# Designing a minibinder against Chaetomium thioredoxin

The target was thioredoxin from Chaetomium.

Target sequence: MTVHEIHSVVEFRDIISQNPMVAIDASAVWCGPCKFISPLFEKYIPLHGSVLELSFKDRVYFAKFDVDGVSDLAQELGIRAMPTFTFFRDGQKMSEFAGADPKRLAESLAELSQ

Starting binder sequence: SFSELLNALFIDILEDKVREYVREGNEDILEDAKEFVRGFVKNVELKDLESGAYERMKALEERIEDPKGKEFIRKLAAVYLEAYRKKKAEEQ

Predicted starting complex, target first:
Amino acid sequence: MTVHEIHSVVEFRDIISQNPMVAIDASAVWCGPCKFISPLFEKYIPLHGSVLELSFKDRVYFAKFDVDGVSDLAQELGIRAMPTFTFFRDGQKMSEFAGADPKRLAESLAELSQ
Amino acid sequence: SFSELLNALFIDILEDKVREYVREGNEDILEDAKEFVRGFVKNVELKDLESGAYERMKALEERIEDPKGKEFIRKLAAVYLEAYRKKKAEEQ
């Protein structure tokens, strides 16, 4: 399982409309804290046993985008700090947080996949 | 538990990085791995750091047969301890 890179707002809208549960990493190349947390985001899927059980039915779709590369999406989502993680359920934003906080990331993913 | 999940993620990421380093020999991989380790210690609560992350790094070092891979992990373990000591001192 790999994290999908979003390149346009249209692609973003398609993703959240087609997938019941979506987690998005909004990051930037210049973001030092992103270098720590993004690998954790990418690896969460294969190591989380309960997520593996859900992946056959209610799989979380993991995506990311570069806020400088897709600035209209960053503006649409109101991204003001990096990294920001946003979580969508059934096409609607469920929650978000900013900062390289591994505990909040794990809690948000668990909450999303319930 | 969260500590177990977090430690498992940490080690799995280091395994990928050491594997890449042994395959390619690129020193940028080592520097990237050092930044990751520093970030991990900076952003993870002491109680989770103290639940076995360092010990698991040393176990990984022992499991690796390739001398370059052993040295890679050994260097990362040193970075971990340096960052850990700094974090511990700051919280006192």

All structures and effects described here were predicted by computation, and real binding may differ.

1. The Lys47Glu variant was set against the running best, initially the starting design, and its predicted binding was indistinguishable. Lys47, in the binder's third helix, had sat near the target's Lys103, another positive charge. Glutamate removed that pairing but formed no lasting contact of its own, suggesting that the repulsion had cost little. The replacement was not kept.

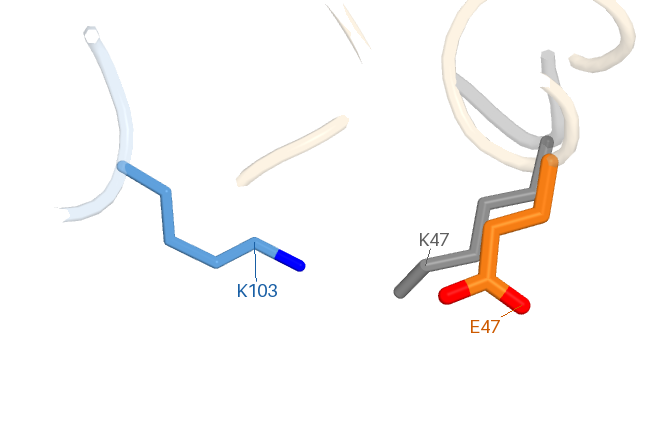
Lys47Glu near the target's Lys103, with the old side chain gray, the new one orange and target residues blue, as in all close-ups. The close-ups each come from a single predicted structure, whose polar contacts are dashed; only those that persist from model to model count as bonds in the text.

2. With Asp12Ile, Phe36Ile, Gly39Leu and Glu45Ser in place, the target was predicted to be engaged worse than by the running best. Position 12, in the first helix, left the target's Lys43 for Tyr44 and His48. In the second helix, Ile36 only grazed the target's Phe36 and no longer reached Pro39, although Leu39 gained contact with the target's Lys35 and Phe36. The binder shifted, breaking its Asp16 salt bridge to Lys43. No single replacement could be blamed, and none was kept.

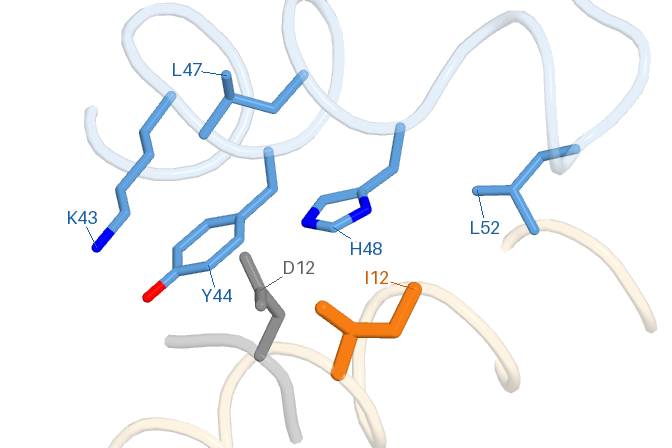
Asp12Ile with the target's Lys43, Tyr44 and His48.

3. Introducing Glu45Ser alone gave no appreciable change in predicted binding. This loop glutamate had only brushed the target's Lys103, and serine made no stable contact. The binder again shifted, so that its Asp16 hydrogen-bonded to the target's Tyr44. Glu45 appeared dispensable, but the running best stayed unchanged.

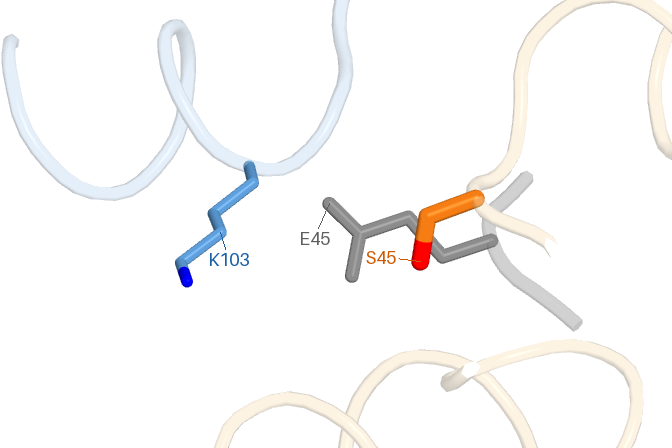
Glu45Ser beside the target's Lys103.

4. Here Phe2Ile, Ala8Pro, Asp16Ser and Glu45Ser lowered predicted binding, and the binder could not be placed reliably. Phe2 had rested against the target's Pro102, Lys103 and Ala106, and Asp16 had paired with its Lys43. Removing the ring and the charge may have weakened both ends of the first helix's grip, while proline at position 8 could have distorted the helix itself. The set was discarded.

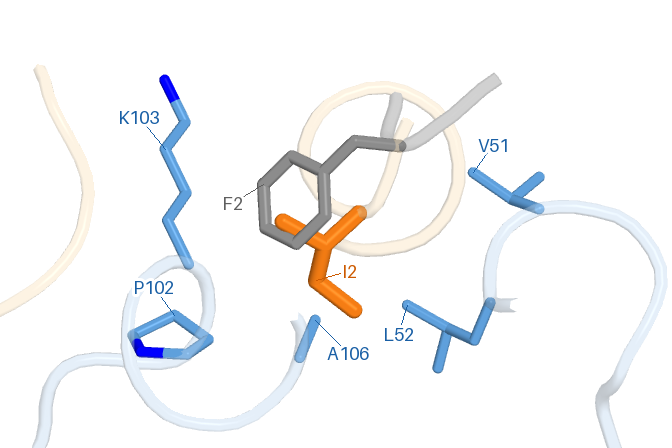
Phe2Ile with the target's Pro102, Lys103 and Ala106.

5. The Val44Tyr replacement severely compromised predicted affinity, leaving no trustworthy model of the complex. Valine, in a binder loop, had made only glancing contact with the target's Phe36 and Pro102. Light contact need not mean spare room: the much larger tyrosine may have crowded the interface or disturbed the loop. Valine stayed.

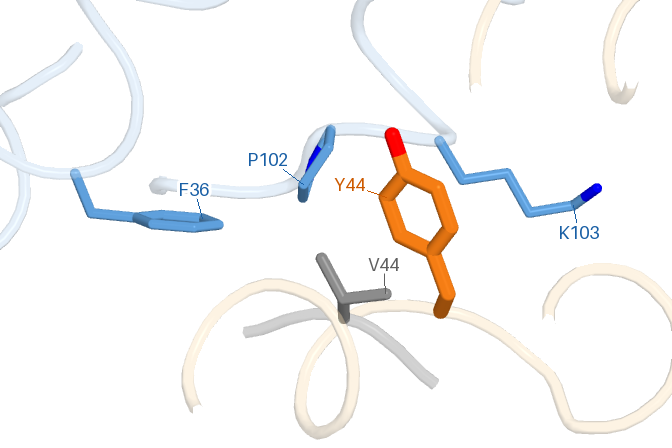
Val44Tyr with the target's Phe36, Pro102 and Lys103.

6. The variant carrying Phe2Tyr, Asp12Trp, Glu35Pro and Asn43His was compared with the running best, and its predicted binding was far superior. Tyr2 preserved the ring's contacts and added a hydrogen bond to the backbone of the target's Lys103. Trp12 stayed against the target's Lys43 and also reached Pro46, whose ring suits an aromatic partner. His43 retained contact with the target's Phe36 and added Ala100. Pro35 touched the target's Lys35 but gave up glutamate's salt bridge to it. Broader packing plausibly helped, though the credit could not be divided. All four replacements entered the new running best.

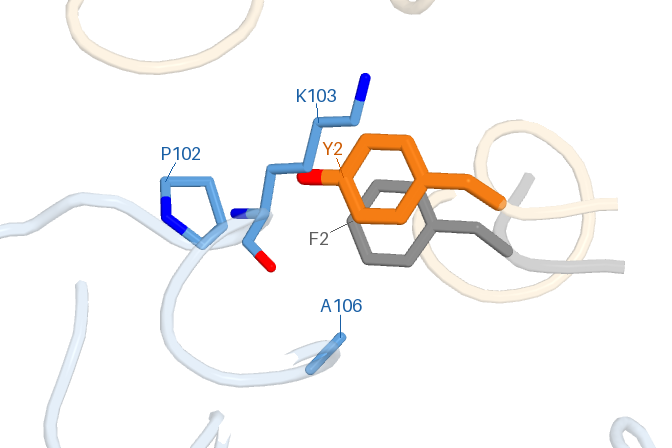
Phe2Tyr with the target's Pro102, Lys103 and Ala106.

7. With Tyr2Asp, Trp12Asp, Ile13Trp and Val44Ile, modelled engagement of the target was far worse. Asp2 formed a salt bridge to the target's Lys103, but lost Pro102 and Ala106 and lay near the like-charged Glu107. The binder shifted: Asp12 moved to the target's Tyr44 and His48, Trp13 met Tyr44 instead of Pro39, Leu40 and Lys43, and Ile44 leaned on Pro102. The new charge pair apparently could not make up for the disrupted packing, and the variant was dropped.

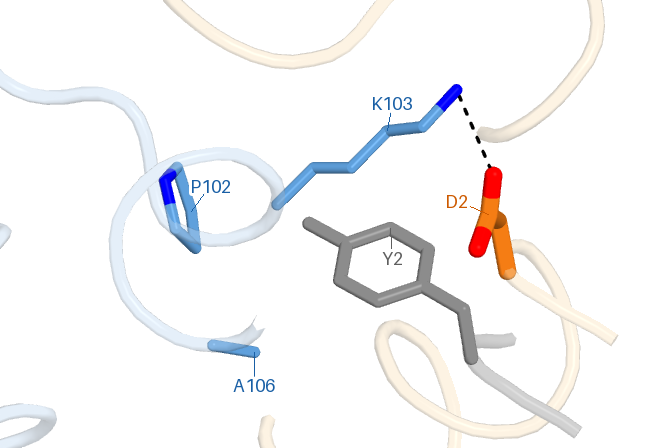
Tyr2Asp with the target's Pro102, Lys103 and Ala106.

8. Introducing Tyr2Glu, Ala8Val, Leu9Val and Val44Ile brought a steep decline in predicted binding, with no dependable placement of the binder. Leu9 had lain against the target's Leu40, Lys43 and Tyr44. Valine is shorter and less suited to helices, so it may have filled that site poorly, while position 2 again lost its ring. These explanations remained tentative, and nothing was carried forward.

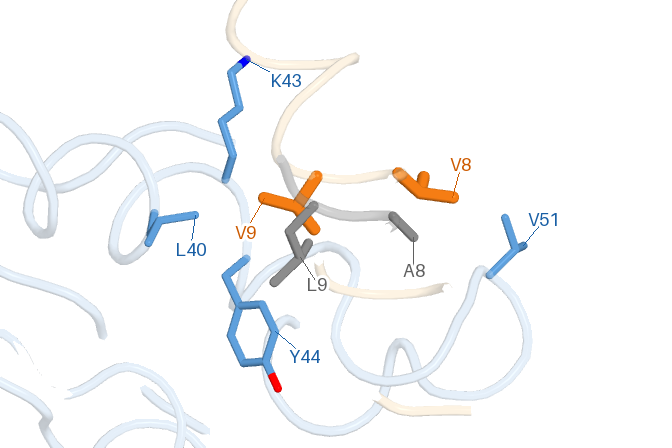
Leu9Val and Ala8Val with the target's Leu40, Lys43, Tyr44 and Val51.

9. Together, Leu5Ala, Leu6Met, Ala8Leu and Leu9Ala, all in the first helix, lowered predicted binding. Ala5 lost the target's Tyr44, and Ala9 kept Tyr44 but lost Leu40 and Lys43. Met6 settled against the target's Pro102, whereas Leu8 made only marginal contact. Elsewhere, the binder's Tyr2 lost Pro102 and Ala106, and its Trp12 lost Pro46. Trimming the leucines probably loosened the helix's seating, and the set was not kept.

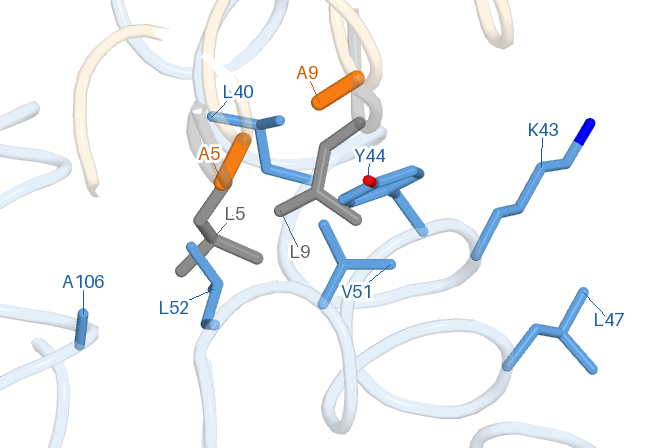
Leu5Ala and Leu9Ala with the target's Leu40, Lys43, Tyr44 and Leu52.

10. The Asp16Tyr, Phe36Tyr, Gly39Arg and His43Trp replacements sharply reduced predicted affinity, and no reliable binding arrangement emerged. Tyr16 could not reproduce the salt bridge to the target's Lys43. The other three enlarged second-helix residues facing the target's Phe36, and arginine brought positive charge near its Lys35. Crowding and unfavorable charge were both plausible causes. The running best stood.

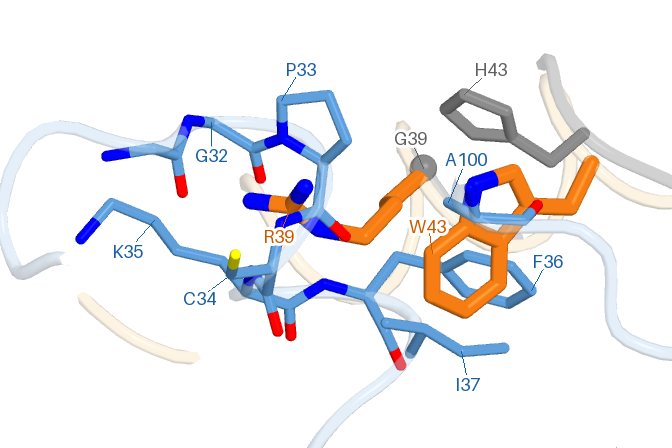
His43Trp and Gly39Arg, laid onto the earlier design's pose, with the target's Pro33, Lys35, Phe36 and Ala100.

11. The Asp16Glu, Pro35Ala, Phe36Thr and Val44Ser variant proved far inferior to the running best in predicted binding, and its position on the target was uncertain. Glu16 preserved the negative charge, but threonine removed the ring that had covered the target's Phe36 and Pro39, and serine made the loop more polar. Lost hydrophobic contact was a reasonable suspect, though unproven. The variant was set aside.

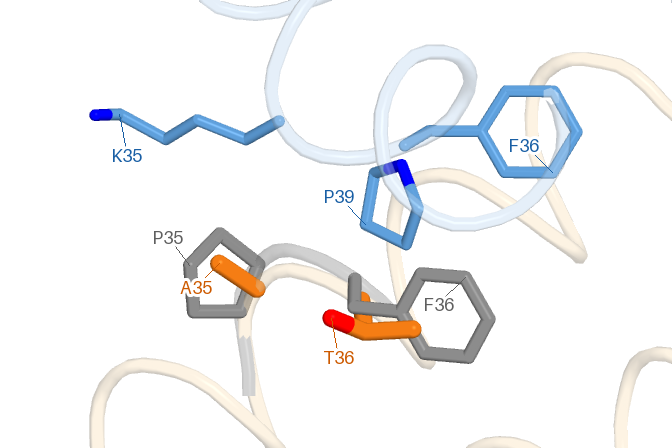
Phe36Thr and Pro35Ala, laid onto the earlier design's pose, with the target's Lys35, Phe36 and Pro39.

12. With Glu4Pro, Leu9Ile, Phe40Tyr and His43Tyr, the target was predicted to be engaged far less well. Locally, little looked amiss: Ile9 added the target's Leu47, Tyr40 stayed on its Phe36, and Tyr43 added Pro33. However, the binder's unchanged Tyr2 lost Pro102 and Lys103, including the hydrogen bond. Proline at position 4 may have disturbed the start of the helix, a reminder that replacements can act on their neighbors. None was kept.

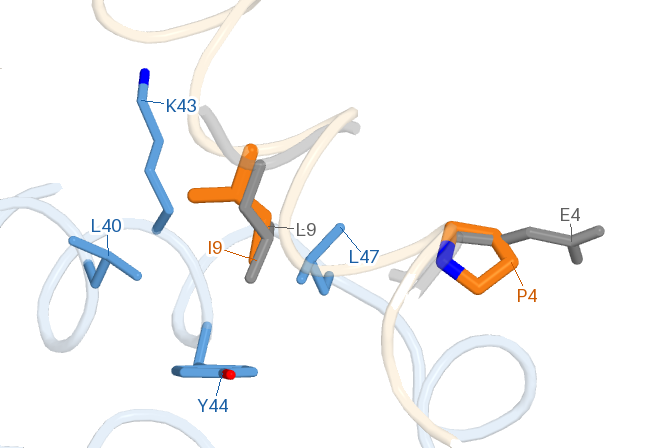
Leu9Ile and Glu4Pro with the target's Leu40, Lys43, Tyr44 and Leu47.

13. Introducing Trp12Tyr alone caused a large fall in predicted binding. Tyrosine left the target's Lys43 and Pro46 for Tyr44 and His48, and a new salt bridge from the binder's Glu45 to the target's Lys103 did not compensate. Being aromatic was evidently not enough: tryptophan's larger double ring probably spanned Lys43 and Pro46 in a way that a single ring could not. Trp12 stayed.

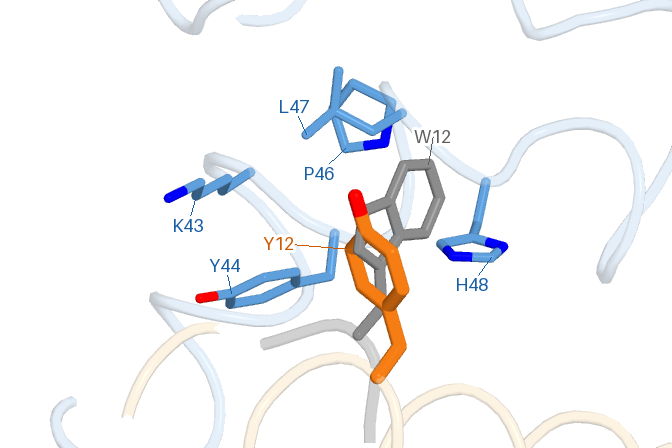
Trp12Tyr with the target's Lys43, Tyr44, Pro46 and His48.

14. Here Phe36Met greatly lowered predicted binding. The binder's phenylalanine had rested on the target's Phe36 and Pro39, whereas methionine touched Lys35 instead. In the first helix, Tyr2 also lost the target's Ala106, and Leu5 lost Tyr44. Both side chains are hydrophobic, so the flat, rigid shape of the ring was probably what mattered. Phenylalanine was retained.

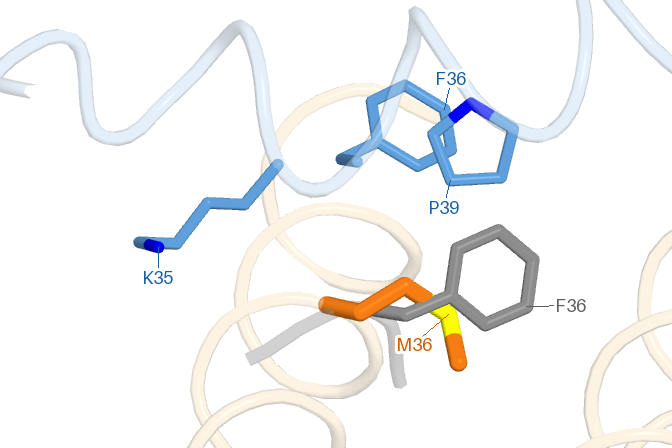
Phe36Met with the target's Lys35, Phe36 and Pro39.

15. The Tyr2Phe, Trp12Glu, Pro35Glu and His43Tyr replacements compromised predicted affinity. Phe2 kept its packing but lacked the hydroxyl for a hydrogen bond to the target's backbone. Glu12 traded the target's Lys43 and Pro46 for a hydrogen bond to His48, Glu35 found no lasting partner, and Tyr43 added the target's Pro33. Given the previous result at position 12, losing tryptophan was a likely contributor. The set was rejected.

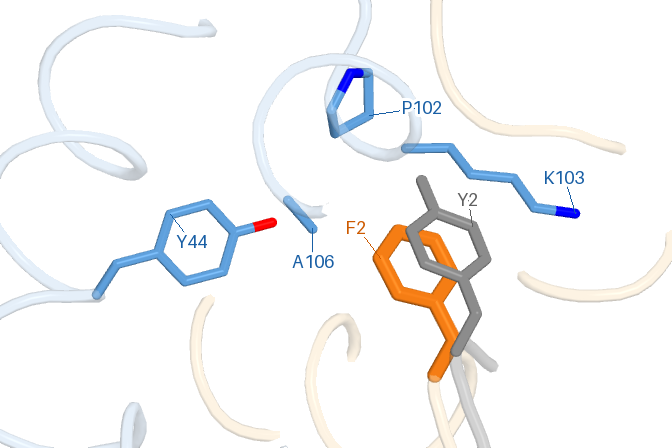
Tyr2Phe with the target's Pro102, Lys103 and Ala106.

16. The Leu6Ala variant was set against the running best, and its predicted binding was inferior. Leucine had only skimmed the target's Leu40 and Pro102, and alanine made no persistent contact. Such light contacts hardly explained the loss, but leucine may have filled space between the two proteins or supported the binder's own fold. It was retained.

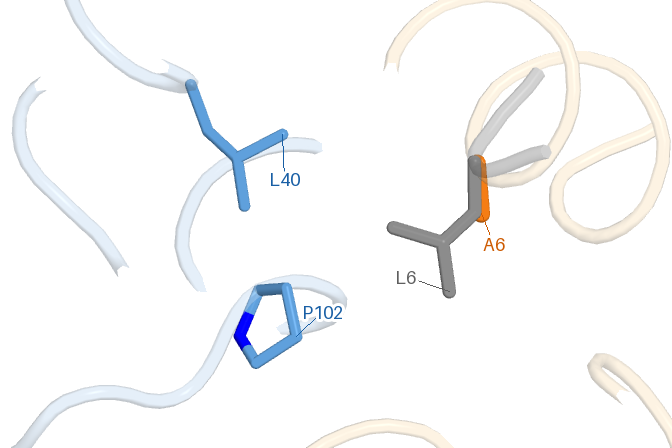
Leu6Ala with the target's Leu40 and Pro102.

17. With Pro35Glu alone, the target was predicted to be engaged better than by the running best. Proline had touched the target's Lys35, while the restored glutamate made no stable contact, so the contacts did not explain the gain. Removing proline may have steadied the second helix, or the negative charge may have favored the nearby lysine from a distance. This variant became the running best.

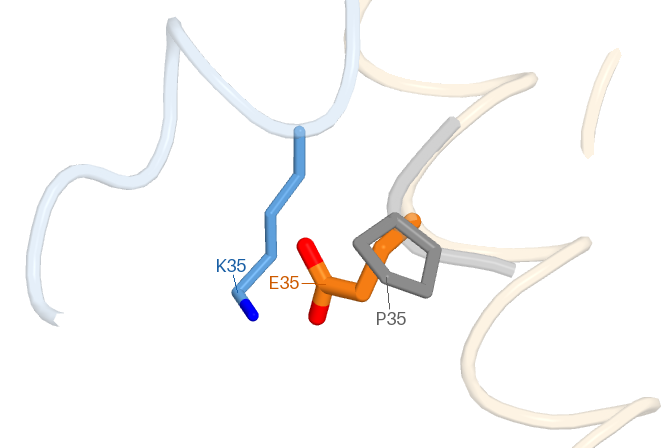
Pro35Glu beside the target's Lys35.

That variant was the best overall, with a confidently modelled interface and far better predicted binding than the starting design. It differed from the start by Phe2Tyr, Asp12Trp and Asn43His.

Final binder sequence: SYSELLNALFIWILEDKVREYVREGNEDILEDAKEFVRGFVKHVELKDLESGAYERMKALEERIEDPKGKEFIRKLAAVYLEAYRKKKAEEQ

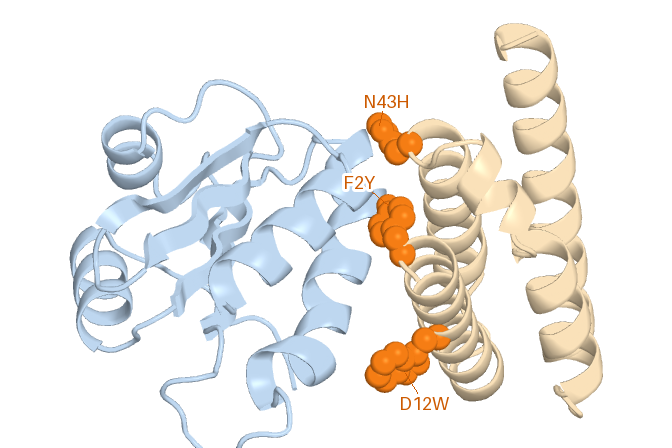
The final complex, with the target pale blue, the binder pale orange and side chains that differ from the start as orange spheres.

For this target, the predictions favored aromatic rings around a row of aliphatic side chains. The clearest preferences were tryptophan at binder position 12, against the target's Lys43 and Pro46, and phenylalanine at position 36, against its Phe36 and Pro39. The binder's Leu6, Leu9 and Ile13 gathered around the target's Leu40, with Asp16 pairing with Lys43 nearby. Tyrosine at position 2 covered the target's Pro102, Lys103 and Ala106 and added a backbone hydrogen bond, while the binder's Phe40 and His43 met the target's Phe36. The benefits of Tyr2 and His43 were never tested in isolation.

The predictions argued against tyrosine at binder position 12 or 44, methionine at 36 and alanine at 6, and preferred glutamate to proline at 35. Less certainly, since they came in combinations, they disfavored acidic residues at position 2, smaller side chains at 9, prolines in the first helix and added bulk facing the target's Phe36. Preserving well-fitted packing appeared to matter more than adding salt bridges.